# Tuning a minibinder against Symbiodinium PP5

The binder covers a mostly helical surface of PP5 from Symbiodinium, where lysines and arginines lie among nonpolar and aromatic side chains. It is an 86-residue minibinder, and its second helix supplies most of the contact.

Target sequence: MAEAERVRQQGNMAVKAGHWREAIEFYTQALGLVGMHTGCREHALILGNRCHCYMRLGRHGDARADAERAVEVDPTYTKGLYRLALCQKELSDLAGAWESATRAAALEPTNPEISVLQATIARLEG

Starting binder: SEEAEELKRLVRRLMRLLRERRRRFRRRMRRGEVDVDESMFQEELYENFMEYLEDILDALDEGMPEERIRRLRRMVEKIIRQIERQ

Here is the predicted structure of the unmutated complex.
Amino acid sequence: MAEAERVRQQGNMAVKAGHWREAIEFYTQALGLVGMHTGCREHALILGNRCHCYMRLGRHGDARADAERAVEVDPTYTKGLYRLALCQKELSDLAGAWESATRAAALEPTNPEISVLQATIARLEG
Amino acid sequence: SEEAEELKRLVRRLMRLLRERRRRFRRRMRRGEVDVDESMFQEELYENFMEYLEDILDALDEGMPEERIRRLRRMVEKIIRQIERQ
Repeated sequence: MAEAERVRQQGNMAVKAGHWREAIEFYTQALGLVGMHTGCREHALILGNRCHCYMRLGRHGDARADAERAVEVDPTYTKGLYRLALCQKELSDLAGAWESATRAAALEPTNPEISVLQATIARLEG
Repeated sequence: SEEAEELKRLVRRLMRLLRERRRRFRRRMRRGEVDVDESMFQEELYENFMEYLEDILDALDEGMPEERIRRLRRMVEKIIRQIERQ
């Protein structure tokens, strides 16, 4: 689906300019273009990008919903799990954050950034 | 303690390495050499990593059990080696 990818790139240009609301509009438009021929990873990537923009605006509930859907669409999307854990942490769902980060660690067991995320979550629980 | 001071030194070294990595990454981004999708993720990683390291320094000033200091030192040393190989 070349059109969804093209619109996603427009969202990326808005992100580069720091225009978070505009980027969200483009990613939302791109999601409307997702069809049966769109790869799972491409679909998840659009959701992950919109999640990032929601996080920048402090809209953590909207960000979490996008990260959840991204992980549902592509369960091997480690960045999606990482973002989901971040959103859950910001919403004080520390049990959920731990579970999401643990799933990310299972996919990339030697990745130090995921280990640091897990340590951050553990510190907040006390 | 001697272990606590060593961990502080390693944490500060790691923070400098992460700042350097971020500067190099941002230069590449300005040149259009990095995918914007990856750029967003790299900033997320950096922010979380720095927050964690700052929390470690604060905890060390407040007092931290020696066993925890030893575990953290091993983790930080491992990460430093991984970054320096890159």

All structures and binding effects here come from computation, and none is an experimental finding. Each design is compared with the baseline, the best design so far. Edited positions always belong to the binder.

## 1. What does E to Y at position 44 do?

E44 hydrogen-bonds to the target's H52 and forms a salt bridge with its R83. The edit is predicted to be harmless and is not kept. The binder shifts, and Y44 rests on the target's H52, M55, R56 and L86, so nonpolar contact may offset the lost polar bonds.

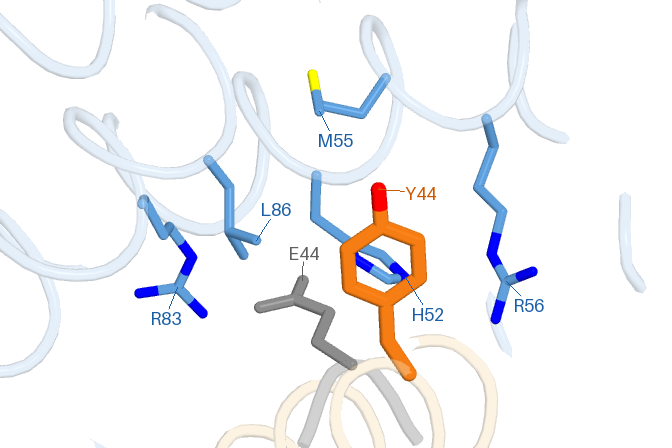
E to Y at position 44, with the old side chain gray, the new one orange, and target H52, M55, R56, R83 and L86 blue. Dashes in these pictures mark polar contacts in a single prediction; the text counts only contacts that most of the models share.

## 2. What follows from L to A at position 45?

The binder's L45 lies against the target's Y82 and E113. This design is a better predicted binder and becomes the baseline. A45 touches only E113, while binder D37 trades target R8 and N12 for Y77, K79 and R83. A smaller side chain may let the helix settle more favorably.

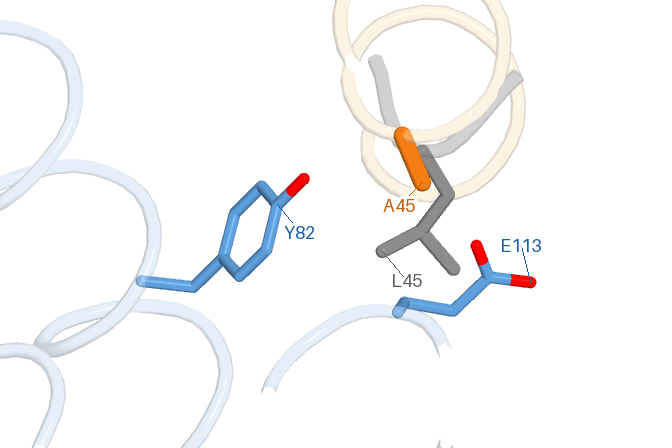
L to A at position 45, beside target Y82 and E113.

## 3. How does M to V at position 29 fare?

M29 only grazes the target's K16. The edit is expected to reduce affinity and is dropped. V29 has no lasting target contact, and binder D37 loses its recently gained partners. The effect may be indirect, since valine suits helices less well than methionine.

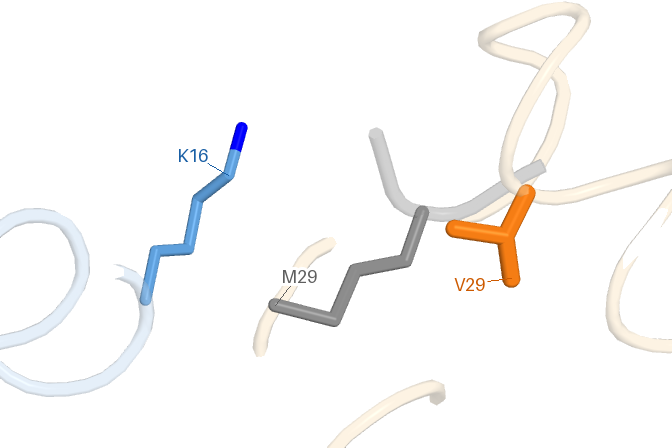
M to V at position 29, near target K16.

## 4. What about E to M at position 38?

E38 forms a salt bridge with the target's K79. The change is predicted to be harmful, so the baseline stands. M38 hardly reaches the lysine, and a neutral side chain probably cannot replace the charge attraction.

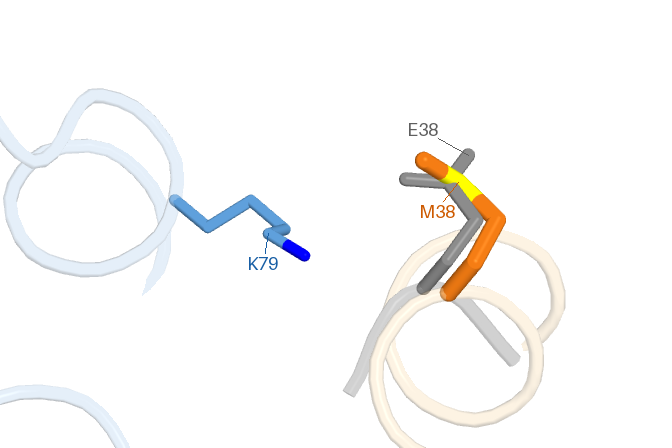
E to M at position 38, with target K79.

## 5. What comes of E to L at position 44 and E to Q at position 51?

E44 bonds with the target's H52 and R83 and now also touches M55 and L86, while E51 brushes its K89. Predicted affinity is about unchanged, and neither edit is kept. Q51 makes no regular contact. L44 sits on the target's M55, Y82 and L86, apparently an even exchange of polar for hydrophobic contact.

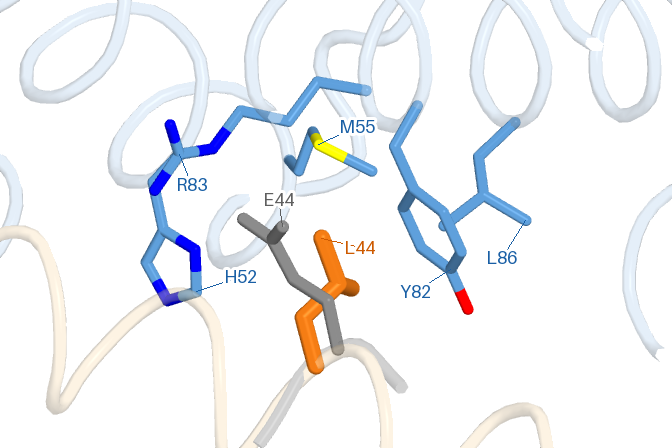
E to L at position 44, among target H52, M55, Y82, R83 and L86.

## 6. What happens with E to Y at position 38, E to L at position 47 and Y to M at position 52?

E38 and E47 pair with the target's K79 and R56, and Y52 covers its V116, A119, T120 and R123. The design is a much poorer predicted binder and is discarded. The binder shifts, both salt bridges vanish, and M52 meets the target's V116, L117 and T120. Lost charge pairing is a plausible cause, but no single edit can be blamed.

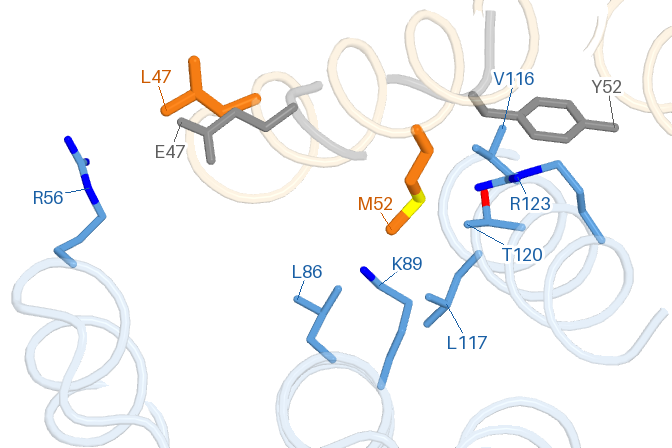
Y to M at position 52 and E to L at position 47, with target residues including R56, V116, L117 and T120.

## 7. How do N to Q at position 48, D to A at position 55 and I to L at position 79 fare?

N48 touches the target's L86, D55 skims its R123, and I79 rests on its P112. Together the edits are expected to enhance affinity, and all enter the baseline. Q48 and A55 keep the same partners, while L79 also reaches the target's V116. Wider packing may help, as may the stronger helix preference of the new residues, but the credit cannot be divided.

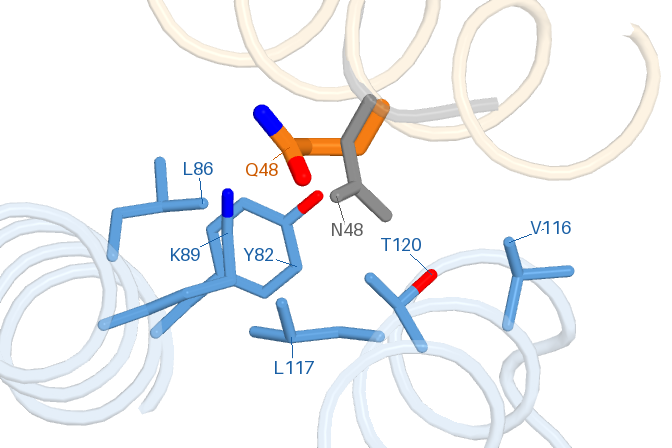
N to Q at position 48, with target residues including Y82, L86 and K89.

## 8. What does E to H at position 44 do?

E44 bonds with the target's H52 and R83 and lies against M55 and L86. The result is a poorer predicted binder, which is set aside. H44 keeps touching H52, M55 and L86 but loses the polar bonds, and binder E51 loses a salt bridge to target K89. Histidine may be too polar to compensate through packing.

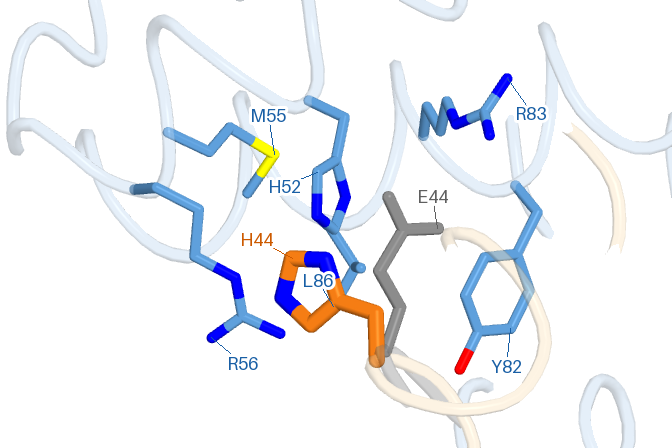
E to H at position 44, near target H52, M55, R83 and L86.

## 9. What about A to Y at position 45?

A45 touches the target's E113. The edit is predicted to be harmful and is not adopted. Y45 reaches the target's V116 too, but binder R21 and F49 both lose E113. As with the original leucine, bulk here seems to interfere with how the helix seats.

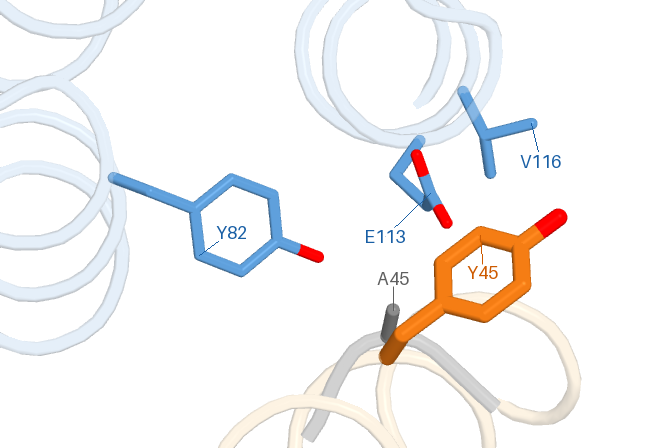
A to Y at position 45, with target Y82, E113 and V116.

## 10. What follows from D to E at position 37?

D37 forms salt bridges with the target's K79 and R83. Little change in affinity is expected, and the baseline stays. E37 instead pairs with the target's R8 and hydrogen-bonds to N12 and N49, suggesting that an acid here has comparable alternative partners.

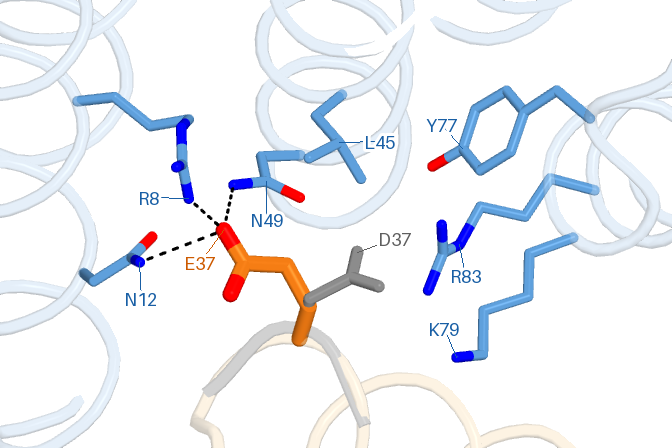
D to E at position 37, among target residues including R8, N12, N49, K79 and R83.

## 11. What comes of D to S at position 37 and E to F at position 44?

Both original acids pair with the target's R83, and D37 also with its K79. The edits are expected to reduce affinity sharply and are dropped. S37 hydrogen-bonds to the target's N49, F44 lies on its H52, M55, R56 and L86, and binder E38 loses target K79. Stripping acid partners from this basic patch may be the cost, though neither edit is tested alone.

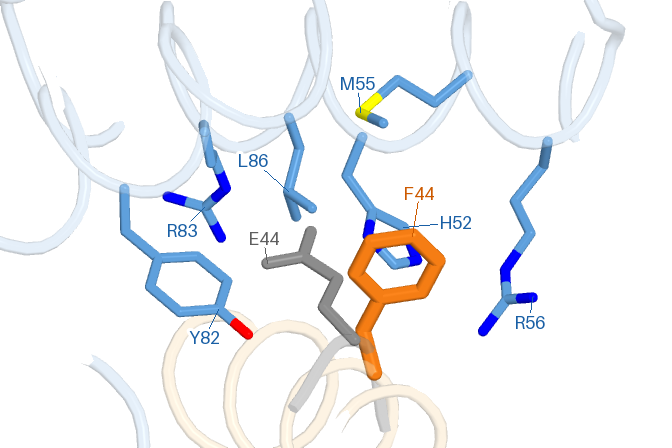
E to F at position 44, near target H52, M55, R56, R83 and L86.

## 12. What does E to L at position 44 do alone?

E44 holds the target's H52 and R83 through polar bonds. The edit is predicted to be harmless, leaving the baseline as it is. L44 again nestles against the target's M55, Y82 and L86, which probably makes up for those bonds and for the loss of binder E51's bridge to target K89.

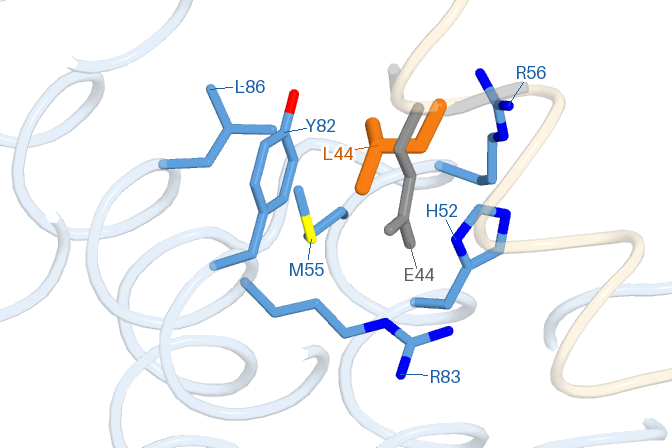
E to L at position 44, with target residues including M55, Y82 and L86.

## 13. What happens with R to H at position 21, E to I at position 44 and Q to N at position 82?

R21 pairs with the target's E113, E44 bonds with its H52 and R83, and Q82 touches its P112 and hydrogen-bonds to the T110 backbone. This design is a poorer predicted binder and is not kept. The shorter H21 and N82 lose steady contact, and I44 touches only the target's H52 and M55. Any of these losses could contribute.

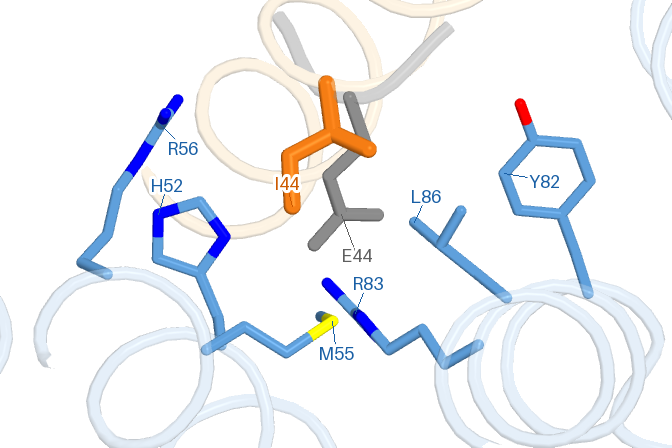
E to I at position 44, near target H52, M55, Y82 and L86.

## 14. How do F to D at position 41 and F to L at position 49 fare?

F41 lies on the target's K79, Y82 and E113, and F49 on its P112, E113 and V116. The pair is predicted to be harmful and is discarded. The binder shifts, bringing D41 to the target's H52 and R56, and L49 to its A119 and L124. The rings probably help hold the helix in place, though their separate roles are untested.

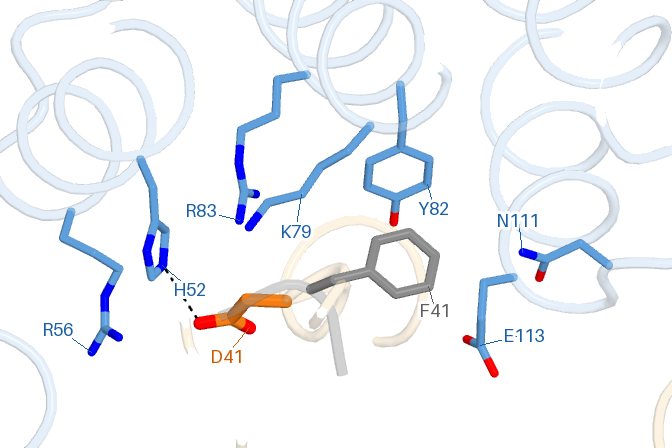
F to D at position 41, with target residues including H52, R56, K79, Y82 and E113.

## 15. What about E to L at position 44, Q to H at position 48 and Q to E at position 82?

E44 bonds with the target's H52 and R83, Q48 touches its L86, and Q82 meets its T110 and P112. The combination is predicted to be harmless and is not carried forward. L44 finds the target's M55, Y82 and L86, H48 stays on L86, and E82 keeps only P112. The retained packing seems sufficient.

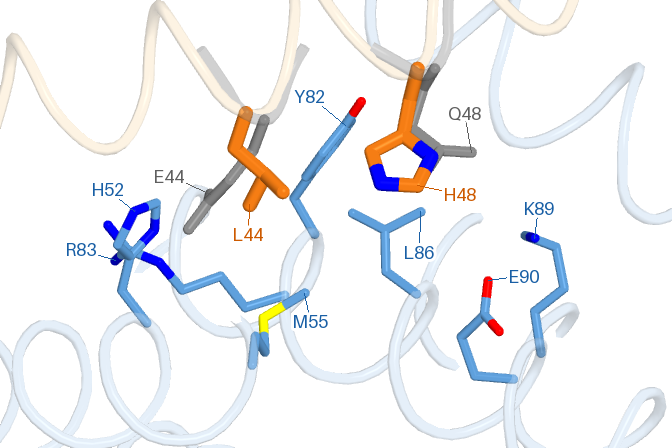
E to L at position 44 and Q to H at position 48, near target M55, Y82, L86 and K89.

## 16. What comes of M to Q at position 40 and A to L at position 45?

M40 sits against the target's V15, N49 and H52, and A45 against its E113. The design is a far poorer predicted binder and is dropped. It cannot be placed reliably on the target, so its contacts are unknown. Leucine already fares worse than alanine at position 45, and a polar residue at position 40 may add to the cost.

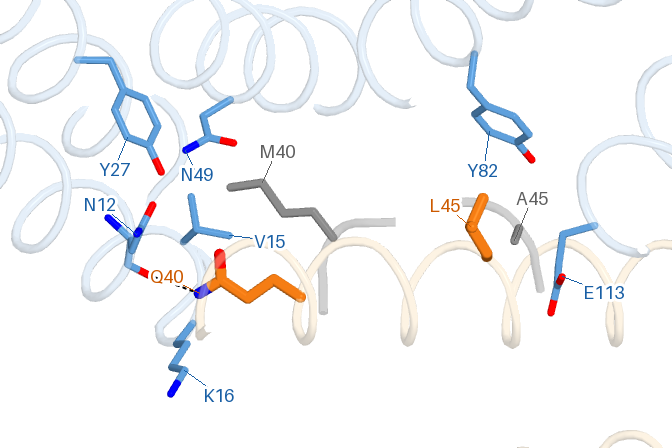
M to Q at position 40 and A to L at position 45, with target residues including V15, N49, Y82 and E113.

## 17. What does M to F at position 40 do?

M40 contacts the target's V15, N49 and H52. Affinity is expected to stay about level, and methionine remains. F40 keeps those partners and adds the target's W20, while binder V36 loses target V15 and K16. The site appears to accept either hydrophobic residue.

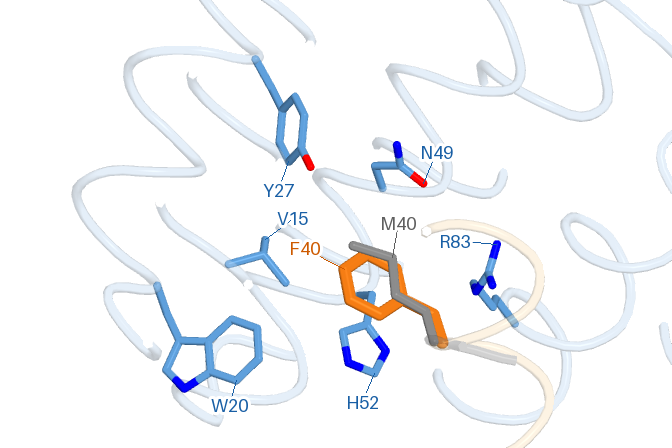
M to F at position 40, among target residues including V15, W20, N49 and H52.

## 18. What follows from E to L at position 44 and A to D at position 59?

E44 bonds with the target's H52 and R83, while A59 has no regular target contact. The edits are predicted to be helpful, and both join the baseline. L44 lies on the target's M55, Y82 and L86, D59 forms a salt bridge with its R123, and binder M75 gains target A119. Because leucine alone is neutral in design 12, the gain likely comes from D59 and its new charge pair.

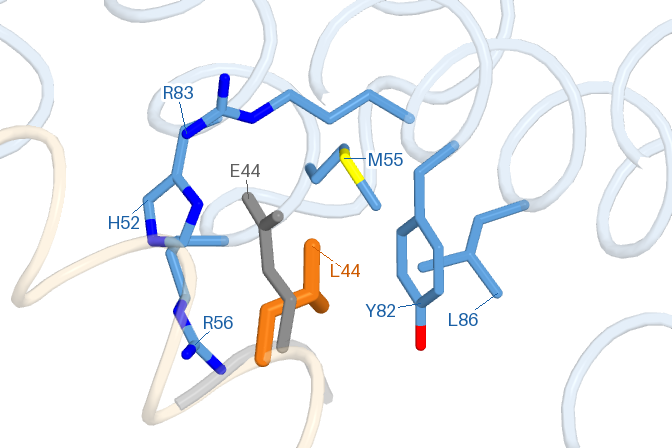
E to L at position 44, beside target M55, Y82, R83 and L86.

## 19. How does Q to E at position 82 fare?

Q82 hydrogen-bonds to the backbone of the target's T110. The edit is predicted to be harmless, and the baseline is unchanged. E82 gives up that bond and rests on the target's P112, suggesting that the bond matters little.

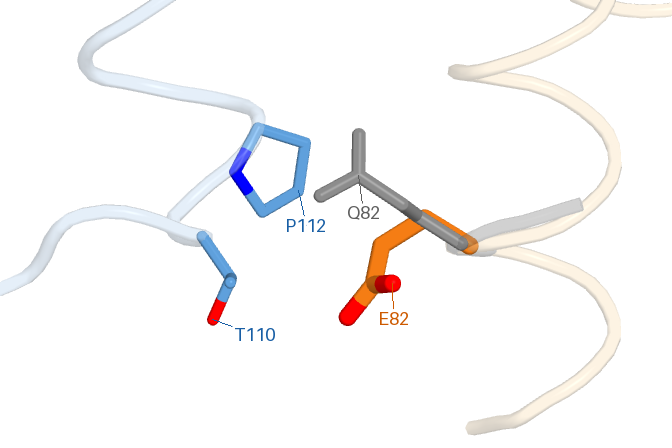
Q to E at position 82, with target T110 and P112.

## What this target wants from a binder

Design 18 is the best overall and a much better predicted binder than the start, with a confidently modelled interface. It carries E to L at position 44, L to A at 45, N to Q at 48, D to A at 55, A to D at 59 and I to L at 79.

Final binder: SEEAEELKRLVRRLMRLLRERRRRFRRRMRRGEVDVDESMFQELAYEQFMEYLEAILDDLDEGMPEERIRRLRRMVEKLIRQIERQ

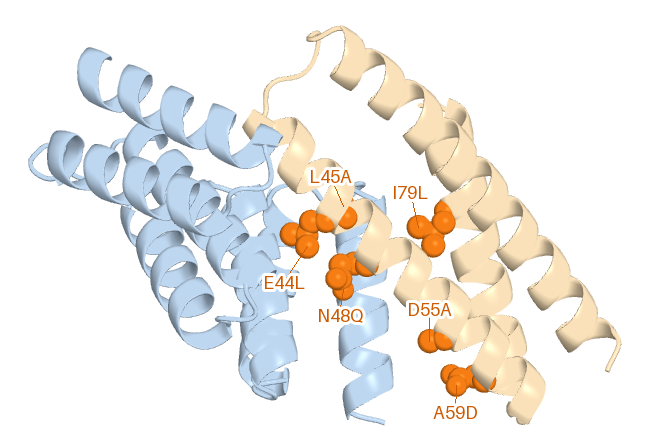
The final complex, with the target pale blue, the binder pale orange, and side chains that differ from the start as orange spheres.

The predictions favor acids facing the target's basic residues. Binder E38 pairs with target K79, and D59 with R123. Position 37 accepts D or E. Binder E47 pairs with target R56, and R21 with E113, although these two are changed only alongside other edits.

They also favor a nonpolar and aromatic contact strip: M or F at position 40 by target V15, F41 on target Y82, and F49, Y52 and L79 around target V116. The evidence for those last four comes from combined edits. Position 45 does best small, while position 44 accepts glutamate or a well-packed leucine, and tyrosine in the starting background.

The predictions argue against bulk at position 45, histidine at 44, valine at 29, removing the acid at 38, replacing both interface phenylalanines at 41 and 49, and stripping several salt bridges at once.